# Improving a nanobody against a DUF4397 domain, one replacement at a time

Target, a DUF4397 domain-containing protein from the Bacteroidota/Chlorobiota group: MANTINVKQCDNELIILAYQGSASFELCRILSGNYNSVNVNINIYPGQFQGTLLLDGINIGLNGNYNIALAPGIYSLIGLCVDWGGPQACAFSLNGVGVSMITTGASIGLFAYTAPVTLTV

Starting binder, a nanobody: QVQLQESGGGLVQPGGSLRLSCAASGFTVRNHVVGWFRQAPGKEREFVAASLSIVGLTNYADSVKGRFTISTDNAKNTVYLQMNSLNSGDTAVYYCAAEKYISGRFRPEEEYDYWGQGTQVTVSS

Backbone model:
Amino acid sequence: MANTINVKQCDNELIILAYQGSASFELCRILSGNYNSVNVNINIYPGQFQGTLLLDGINIGLNGNYNIALAPGIYSLIGLCVDWGGPQACAFSLNGVGVSMITTGASIGLFAYTAPVTLTV
Amino acid sequence: QVQLQESGGGLVQPGGSLRLSCAASGFTVRNHVVGWFRQAPGKEREFVAASLSIVGLTNYADSVKGRFTISTDNAKNTVYLQMNSLNSGDTAVYYCAAEKYISGRFRPEEEYDYWGQGTQVTVSS
């Protein structure tokens, strides 16, 4: 059973943090200056984590399939959406299910985040 | 216009406790990564603890894990560092710091844009 994160909206940053117990780390970070140019699928499979997947799409459209190795276990994922000014957009799904965003109301900086969602590797 | 003001430092006996406060203005601590760093004389400044209160995340240096607790009072826009079981290795100036934009890398000091002036903690018998 494959785990997939799909990102179709990102302006300007989507940061996905993972935590397991008291440990936390940045799983991936997606940067975009044009939220409609993002079409990213991130496949998560069992293996040794190699550090943050950073996808920089600021100057070009960002699409493609990417892989993250992650040790077997149960993780909580939290999405954080950061704006540098201008339009705000941020959306991702986990295994085909869109993750609900909670707005902070901010016009710049952290403008939205998610409740924890479970990832089993 | 962003300001961070530490308080609560002082002299304490080994094994004792102190609570440091970091009062913030110009931004909402709930929505930002706020951290504590410390610097002993002749040493480089080192990471102590950080939090992102809105999602309930904390990070601690290994040397303080289990002894120090970071917490936040959002009504007072203030971050605290409760320090228990203090020893001589905890003697340092403690600094509050905050990120302008969130980084998932809580520990590197270069990720923090705003800094307080520091408060002295001295552990001596």

Residues are numbered sequentially along each chain shown, not by an antibody scheme. No binding was measured here: the structures and the outcomes are all computed predictions.

The target site was mostly greasy. Its strands offered Ile15, Leu17, Tyr19, Ile78, Leu80, Val82 and Tyr113, with the charged Glu26 and Arg29 among them, and nearby loops added Ser22, Thr52, Asp83, Trp84, Thr104, Ile108, Gly109 and Leu110. In the starting model, the binder's CDR2 placed Leu52 on target Leu80, Ile54 on Tyr113, Val55 on Ile78 and Tyr113, and Leu57 on Leu17 and Tyr19. From CDR3, Tyr101 lay on Val82, Ile102 sat among Ile15, Leu80 and Leu110, and the backbone of Gly104 hydrogen-bonded to Glu26.

Each trial below altered the running best, the best-ranked design so far. A variant replaced it only if it was predicted to bind better.

## 1. E99Q

The E99Q variant was predicted to bind the target more tightly than the starting design, so Gln99 was carried forward. Residue 99 is in the binder's CDR3, and neither the old glutamate nor the new glutamine held a steady contact with the target. The replacement removed a negative charge while keeping a similar size, but the contacts do not explain the gain.

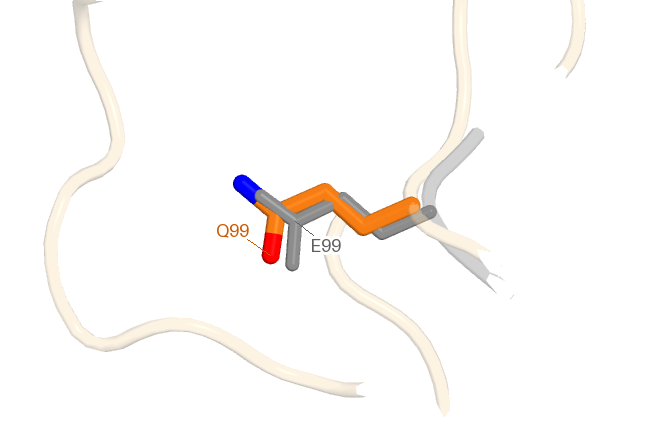
Close-up of E99Q, with the old side chain in gray and the new one in orange; no target residue (these would be blue) is close enough to be drawn. These views use one predicted model apiece and draw its polar contacts as dashes; the description keeps to bonds found in a majority of the models.

## 2. I102H with G104A

Applied to this binder, I102H and G104A together were predicted to be detrimental to binding, and the running best stayed as it was. Both positions are in CDR3. Ile102 had rested on target Ile15 and Leu110, while the backbone of Gly104 hydrogen-bonded to Glu26. The variant could not be placed reliably, so its new contacts cannot be read. Histidine is more polar than isoleucine, which may suit this greasy spot poorly, but the pair does not show which replacement did the harm.

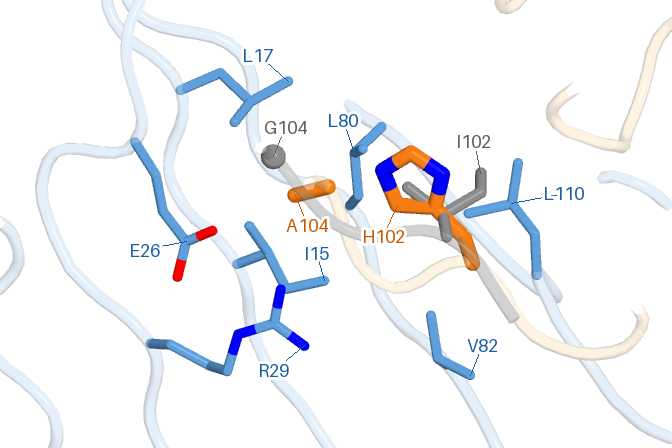
Close-up of I102H and G104A, with target residues including Ile15, Glu26, Arg29, Leu80 and Leu110.

## 3. I54S with L57M

As for I54S and L57M, the binder ended up with much worse predicted binding, and neither was kept. In CDR2, Ile54 had covered target Leu110 and Tyr113, and Leu57 had covered Tyr19 and Ile78. No dependable model of the variant emerged. Serine is small and polar, so it probably gave up greasy contact at position 54; methionine stayed greasy but changed shape. Their separate effects remain unknown.

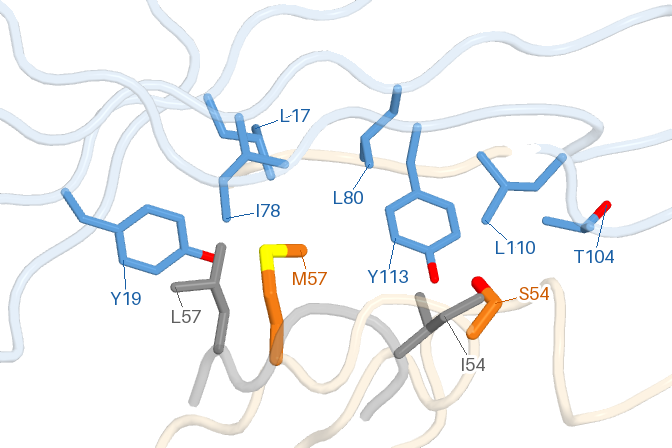
Close-up of I54S and L57M, with target residues including Tyr19, Ile78, Leu110 and Tyr113.

## 4. L52V

Versus the running best, L52V was predicted to bind far worse, and Leu52 was retained. This CDR2 leucine had packed against target Leu80. Valine is also greasy but shorter, so it may have filled the space beside Leu80 less well. That is only an inference, because the variant's own position was uncertain. With a single replacement, though, the predicted loss belongs to position 52 alone.

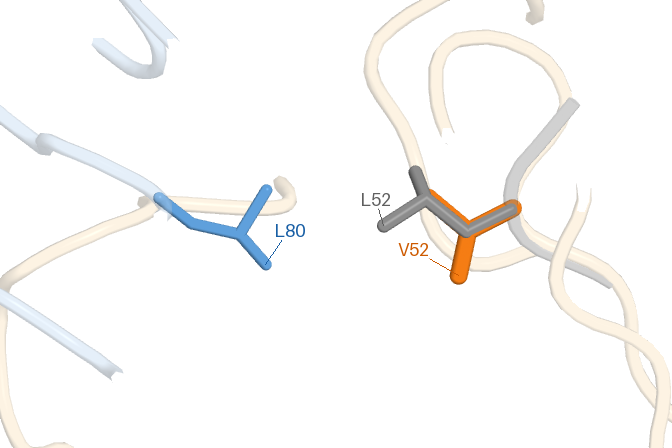
Close-up of L52V, with the variant laid onto the earlier design's pose and target Leu80 shown.

## 5. L52K with T58H

After L52K and T58H, the binder was predicted to show a large loss in affinity relative to the running best, which was left unchanged. Leu52 again started against target Leu80, whereas Thr58, also in CDR2, had no steady contact with the target. The variant's placement was unreliable. Lysine brings a positive charge to a greasy neighbor, a likely mismatch, but T58H may have contributed too.

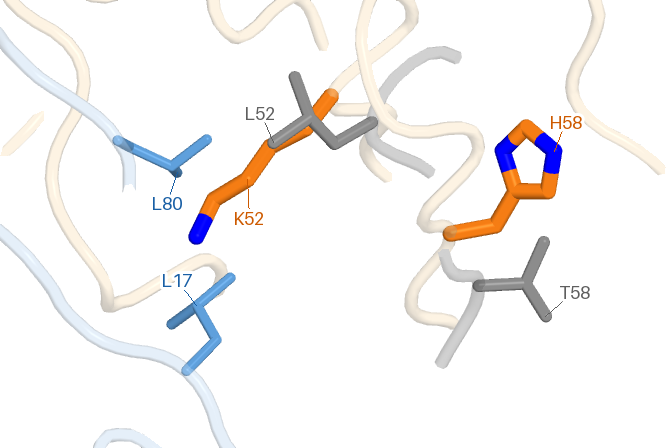
Close-up of L52K and T58H, with target residues Leu17 and Leu80.

## 6. Y101F with I102V

The variant carrying Y101F and I102V was predicted to bind the target far less tightly than the running best, so both replacements were dropped. Tyr101 had lain against target Val82, Trp84 and Gly109, beside Ile102 on Ile15 and Leu110. Phenylalanine loses tyrosine's hydroxyl, and valine is slightly smaller than isoleucine. Both changes are modest and keep a greasy character. With no trustworthy pose for the variant, the contacts do not explain so large a drop.

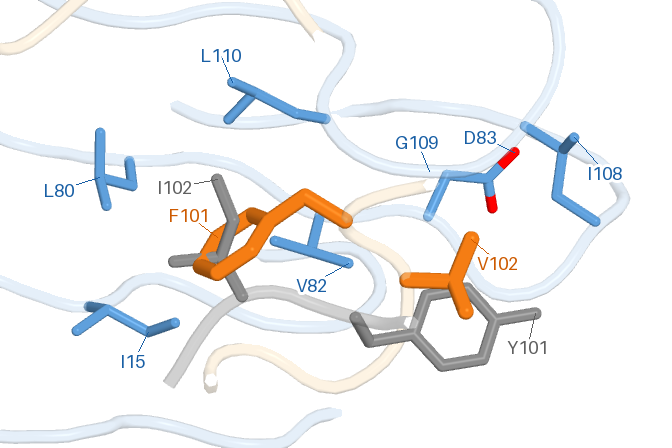
Close-up of Y101F and I102V, with target residues including Ile15, Leu80, Val82, Gly109 and Leu110.

## 7. I54F with N59S

Applied to this binder, I54F and N59S together were predicted to be strongly detrimental to binding, and the running best stood. Ile54 had packed against target Leu110 and Tyr113; Asn59, also in CDR2, had made only slight contact with Ser24. Phenylalanine is greasy but bulkier than isoleucine, so it may have been too large for the space. The variant's pose was too uncertain to confirm this, and N59S was not tested separately.

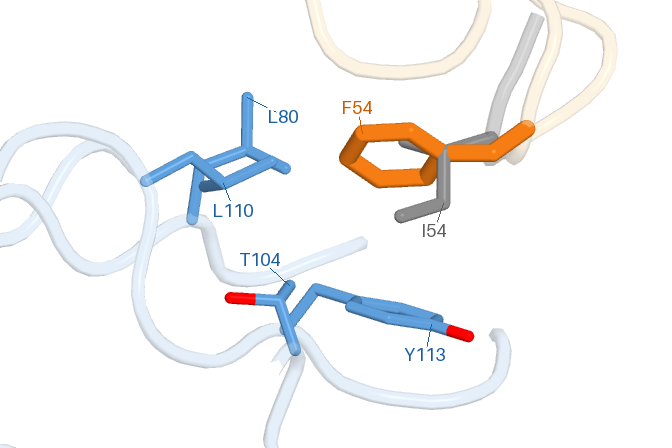
Close-up of I54F, with the variant laid onto the earlier design's pose and target residues Leu80, Thr104, Leu110 and Tyr113 shown.

## 8. R30N with S103A

As for R30N and S103A, the binder ended up with far worse predicted binding, and neither was adopted. Arg30, in CDR1, had only grazed target Tyr113. Ser103, in CDR3, had hydrogen-bonded to Arg29, and alanine has no hydroxyl with which to replace that bond. Its loss is a plausible part of the decline, but the variant lacked a reliable model and the two changes were never separated.

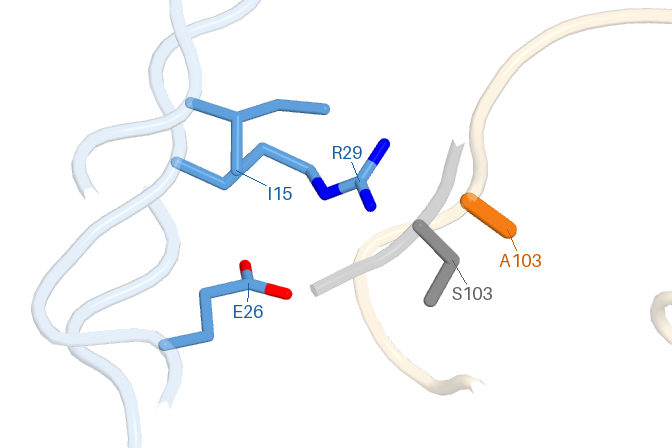
Close-up of S103A, with target residues Ile15, Glu26 and Arg29.

## 9. Y101F with R105Y

Versus the running best, Y101F and R105Y together were predicted to bind better, so Phe101 and Tyr105 were both carried forward. Arg105 had made little contact with target Glu26. Tyr105 packed against Phe25 and Glu26 and hydrogen-bonded to Thr52, so its ring and hydroxyl probably helped. Phe101, by contrast, lost the steady contacts Tyr101 had made with Val82, Trp84 and Gly109.

Other contacts moved as well. Asn31 reached Leu110, the side chain of Asn59 hydrogen-bonded to the backbone of Ser22, and the backbone of Ile102 hydrogen-bonded to Arg29. Leu52 lost Leu80, and Ile102 lost Leu110. The gain belongs to the pair, as neither replacement was tried alone.

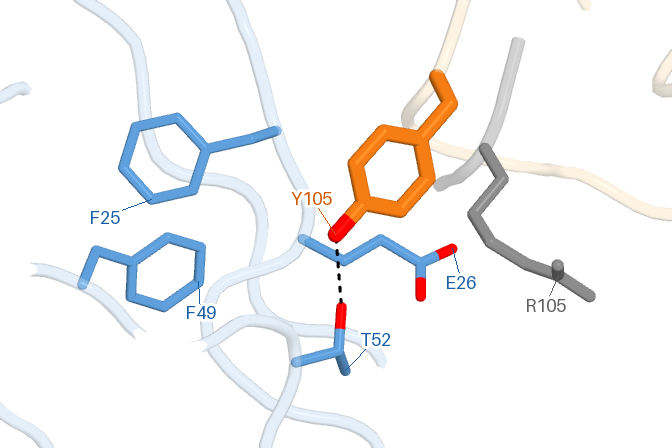
Close-up of R105Y, with target residues Phe25, Glu26, Phe49 and Thr52.

## 10. H32N

After H32N, the binder was predicted to show rough parity in affinity with the running best, and His32 stayed for the time being. Neither histidine nor asparagine at this CDR1 position held the target steadily. Elsewhere, Leu52 regained Leu80, and Ile102 exchanged Leu80 for Ile15 and Leu110, while the backbone of Gly104 lost a hydrogen bond to Ser24. These shifts came with no clear net change.

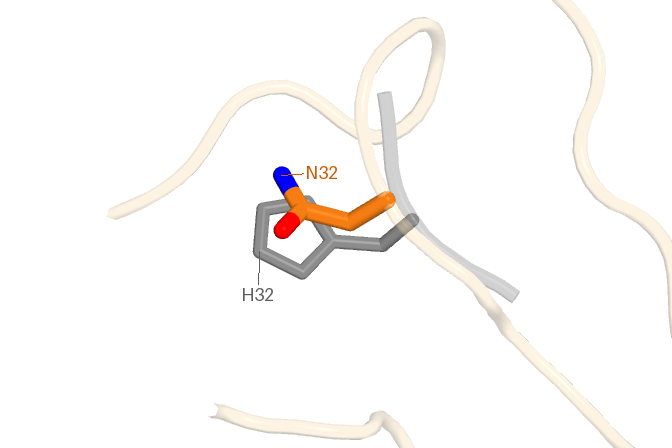
Close-up of H32N; no target residue is close enough to be drawn.

## 11. G104A with Y105P

The variant carrying G104A and Y105P was predicted to bind the target far less tightly than the running best, so Gly104 and Tyr105 remained. The backbone of Gly104 had hydrogen-bonded to target Ser24 and Glu26; Ala104 merely packed against Glu26. Pro105 lost all of Tyr105's steady contacts with Phe25, Glu26 and Thr52. Proline has neither an aromatic ring nor a hydroxyl, which may account for part of the loss. The whole pose also shifted, and new contacts from Phe101 to Val82 and Gly109 did not make up for it.

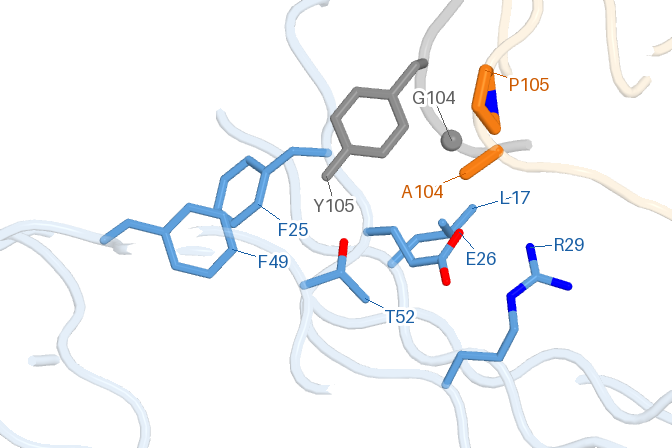
Close-up of G104A and Y105P, with target residues including Phe25, Glu26, Arg29 and Thr52.

## 12. H32N with I102V

Applied to this binder, H32N and I102V together were predicted to be strongly beneficial for binding, and both Asn32 and Val102 were carried forward. Position 32 still made no steady contact. Ile102 had packed on target Leu80, with its backbone hydrogen-bonded to Arg29; Val102 made only light contact with Ile15, Leu80, Val82 and Leu110. Around it, Leu52 regained Leu80, and Phe101 gained Val82 and Trp84. Asn31 and Ile54 lost Leu110, and Asn59 lost its bond to Ser22.

H32N alone had been predicted neutral, so I102V, or its combination with H32N, probably mattered most. The slightly smaller valine may have let its neighbors settle better. I102V had also been part of a losing pair when residue 105 was still arginine, so its effect seems to depend on context.

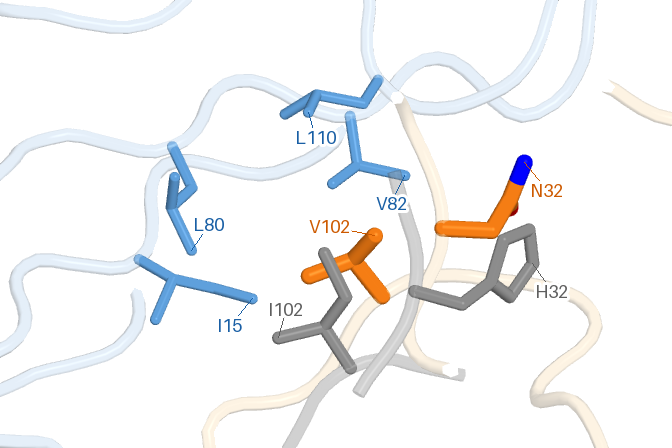
Close-up of H32N and I102V, with target residues Ile15, Leu80, Val82 and Leu110.

## 13. I54T

As for I54T, the binder ended up with worse predicted binding, and Ile54 was kept. Thr54 still packed against target Tyr113 and even gained Leu110, while Asn31 gained Thr104. The contact pattern therefore does not explain the decline. Threonine's polar hydroxyl in a greasy setting is one possible reason.

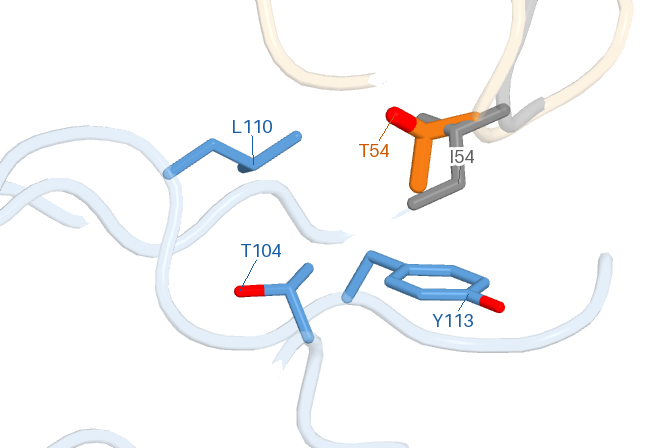
Close-up of I54T, with target residues Thr104, Leu110 and Tyr113.

## 14. I54F with F101M

Versus the running best, I54F and F101M together were predicted to bind far worse, and neither was kept. Ile54 had packed against target Tyr113, and Phe101 against Val82, Trp84 and Gly109. Methionine is greasy but lacks an aromatic ring, which may matter beside Trp84. Phe54 may again have been too bulky. The variant had no dependable pose, and the pair leaves the blame undivided.

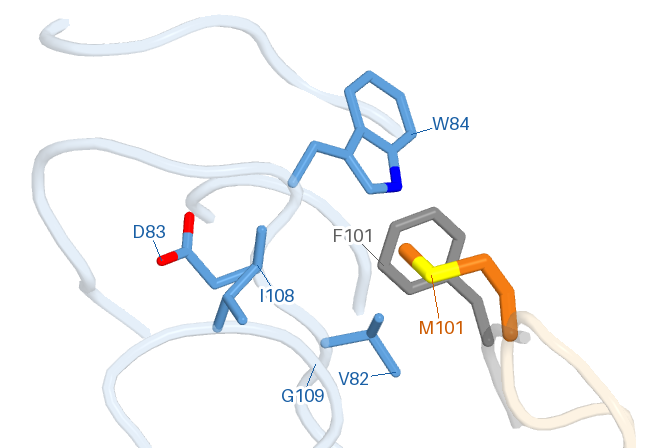
Close-up of F101M, with target residues Val82, Asp83, Trp84, Ile108 and Gly109.

## 15. F101H

After F101H, the binder was predicted to show a large loss in affinity relative to the running best, so Phe101 stayed. His101 lost the steady contacts with target Val82, Trp84 and Gly109. Histidine keeps an aromatic ring but is more polar, which probably suits this patch less well. New contacts from Ile54 to Thr104 and Leu57 to Ile78, plus a hydrogen bond from the side chain of Asn59 to the backbone of Ser22, did not compensate.

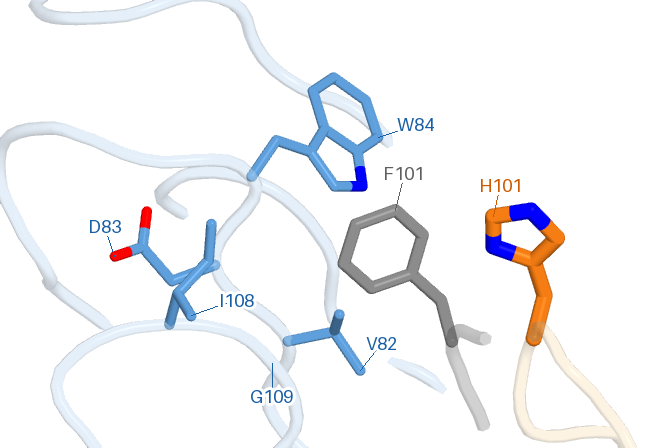
Close-up of F101H, with target residues Val82, Asp83, Trp84, Ile108 and Gly109.

## The overall best design

The best design was the one from trial 12. It carried E99Q, Y101F, R105Y, H32N and I102V, and was predicted to bind far better than the starting design.

Final binder: QVQLQESGGGLVQPGGSLRLSCAASGFTVRNNVVGWFRQAPGKEREFVAASLSIVGLTNYADSVKGRFTISTDNAKNTVYLQMNSLNSGDTAVYYCAAQKFVSGYFRPEEEYDYWGQGTQVTVSS

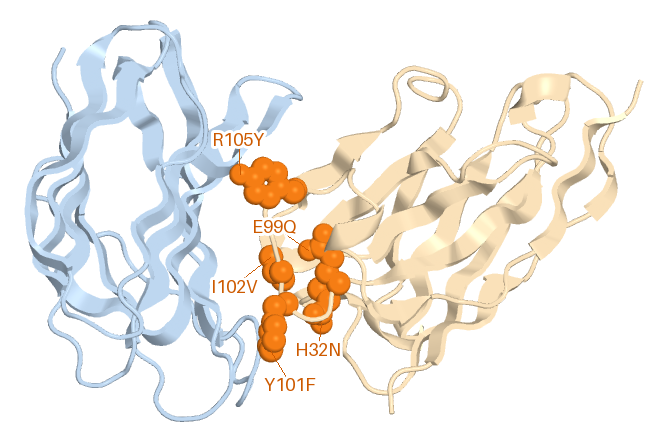
The whole final complex, with the target in pale blue, the binder in pale orange and the side chains that differ from the start as orange spheres.

## What this target wants from a binder

The predictions favor a greasy CDR2 surface. Leucine at 52 suits target Leu80: shorter valine lost on its own, and charged lysine lost as part of a pair. Isoleucine at 54 suits Tyr113; threonine lost alone, while serine and phenylalanine lost only in pairs, so the cases against them are less certain. Val55 and Leu57 also cover the greasy strands, but Val55 was never varied and Leu57 only alongside another change.

In CDR3, the predictions favor phenylalanine at 101, against Val82, Trp84 and Gly109, once tyrosine is present at 105. Histidine at 101 is best avoided, and methionine looks doubtful. Tyrosine at 105 offers a ring near Glu26 and a hydrogen bond to Thr52, neither of which proline can replace. Valine at 102 did well in that same setting, though not in the earlier one. Glycine at 104, whose backbone bonds to Glu26, is the safer choice, since alanine lost in both pairs that included it. Ser103 also seems worth keeping, with similar doubt.

Finally, E99Q helped without touching the target, so contacts alone do not capture everything the predictions reward.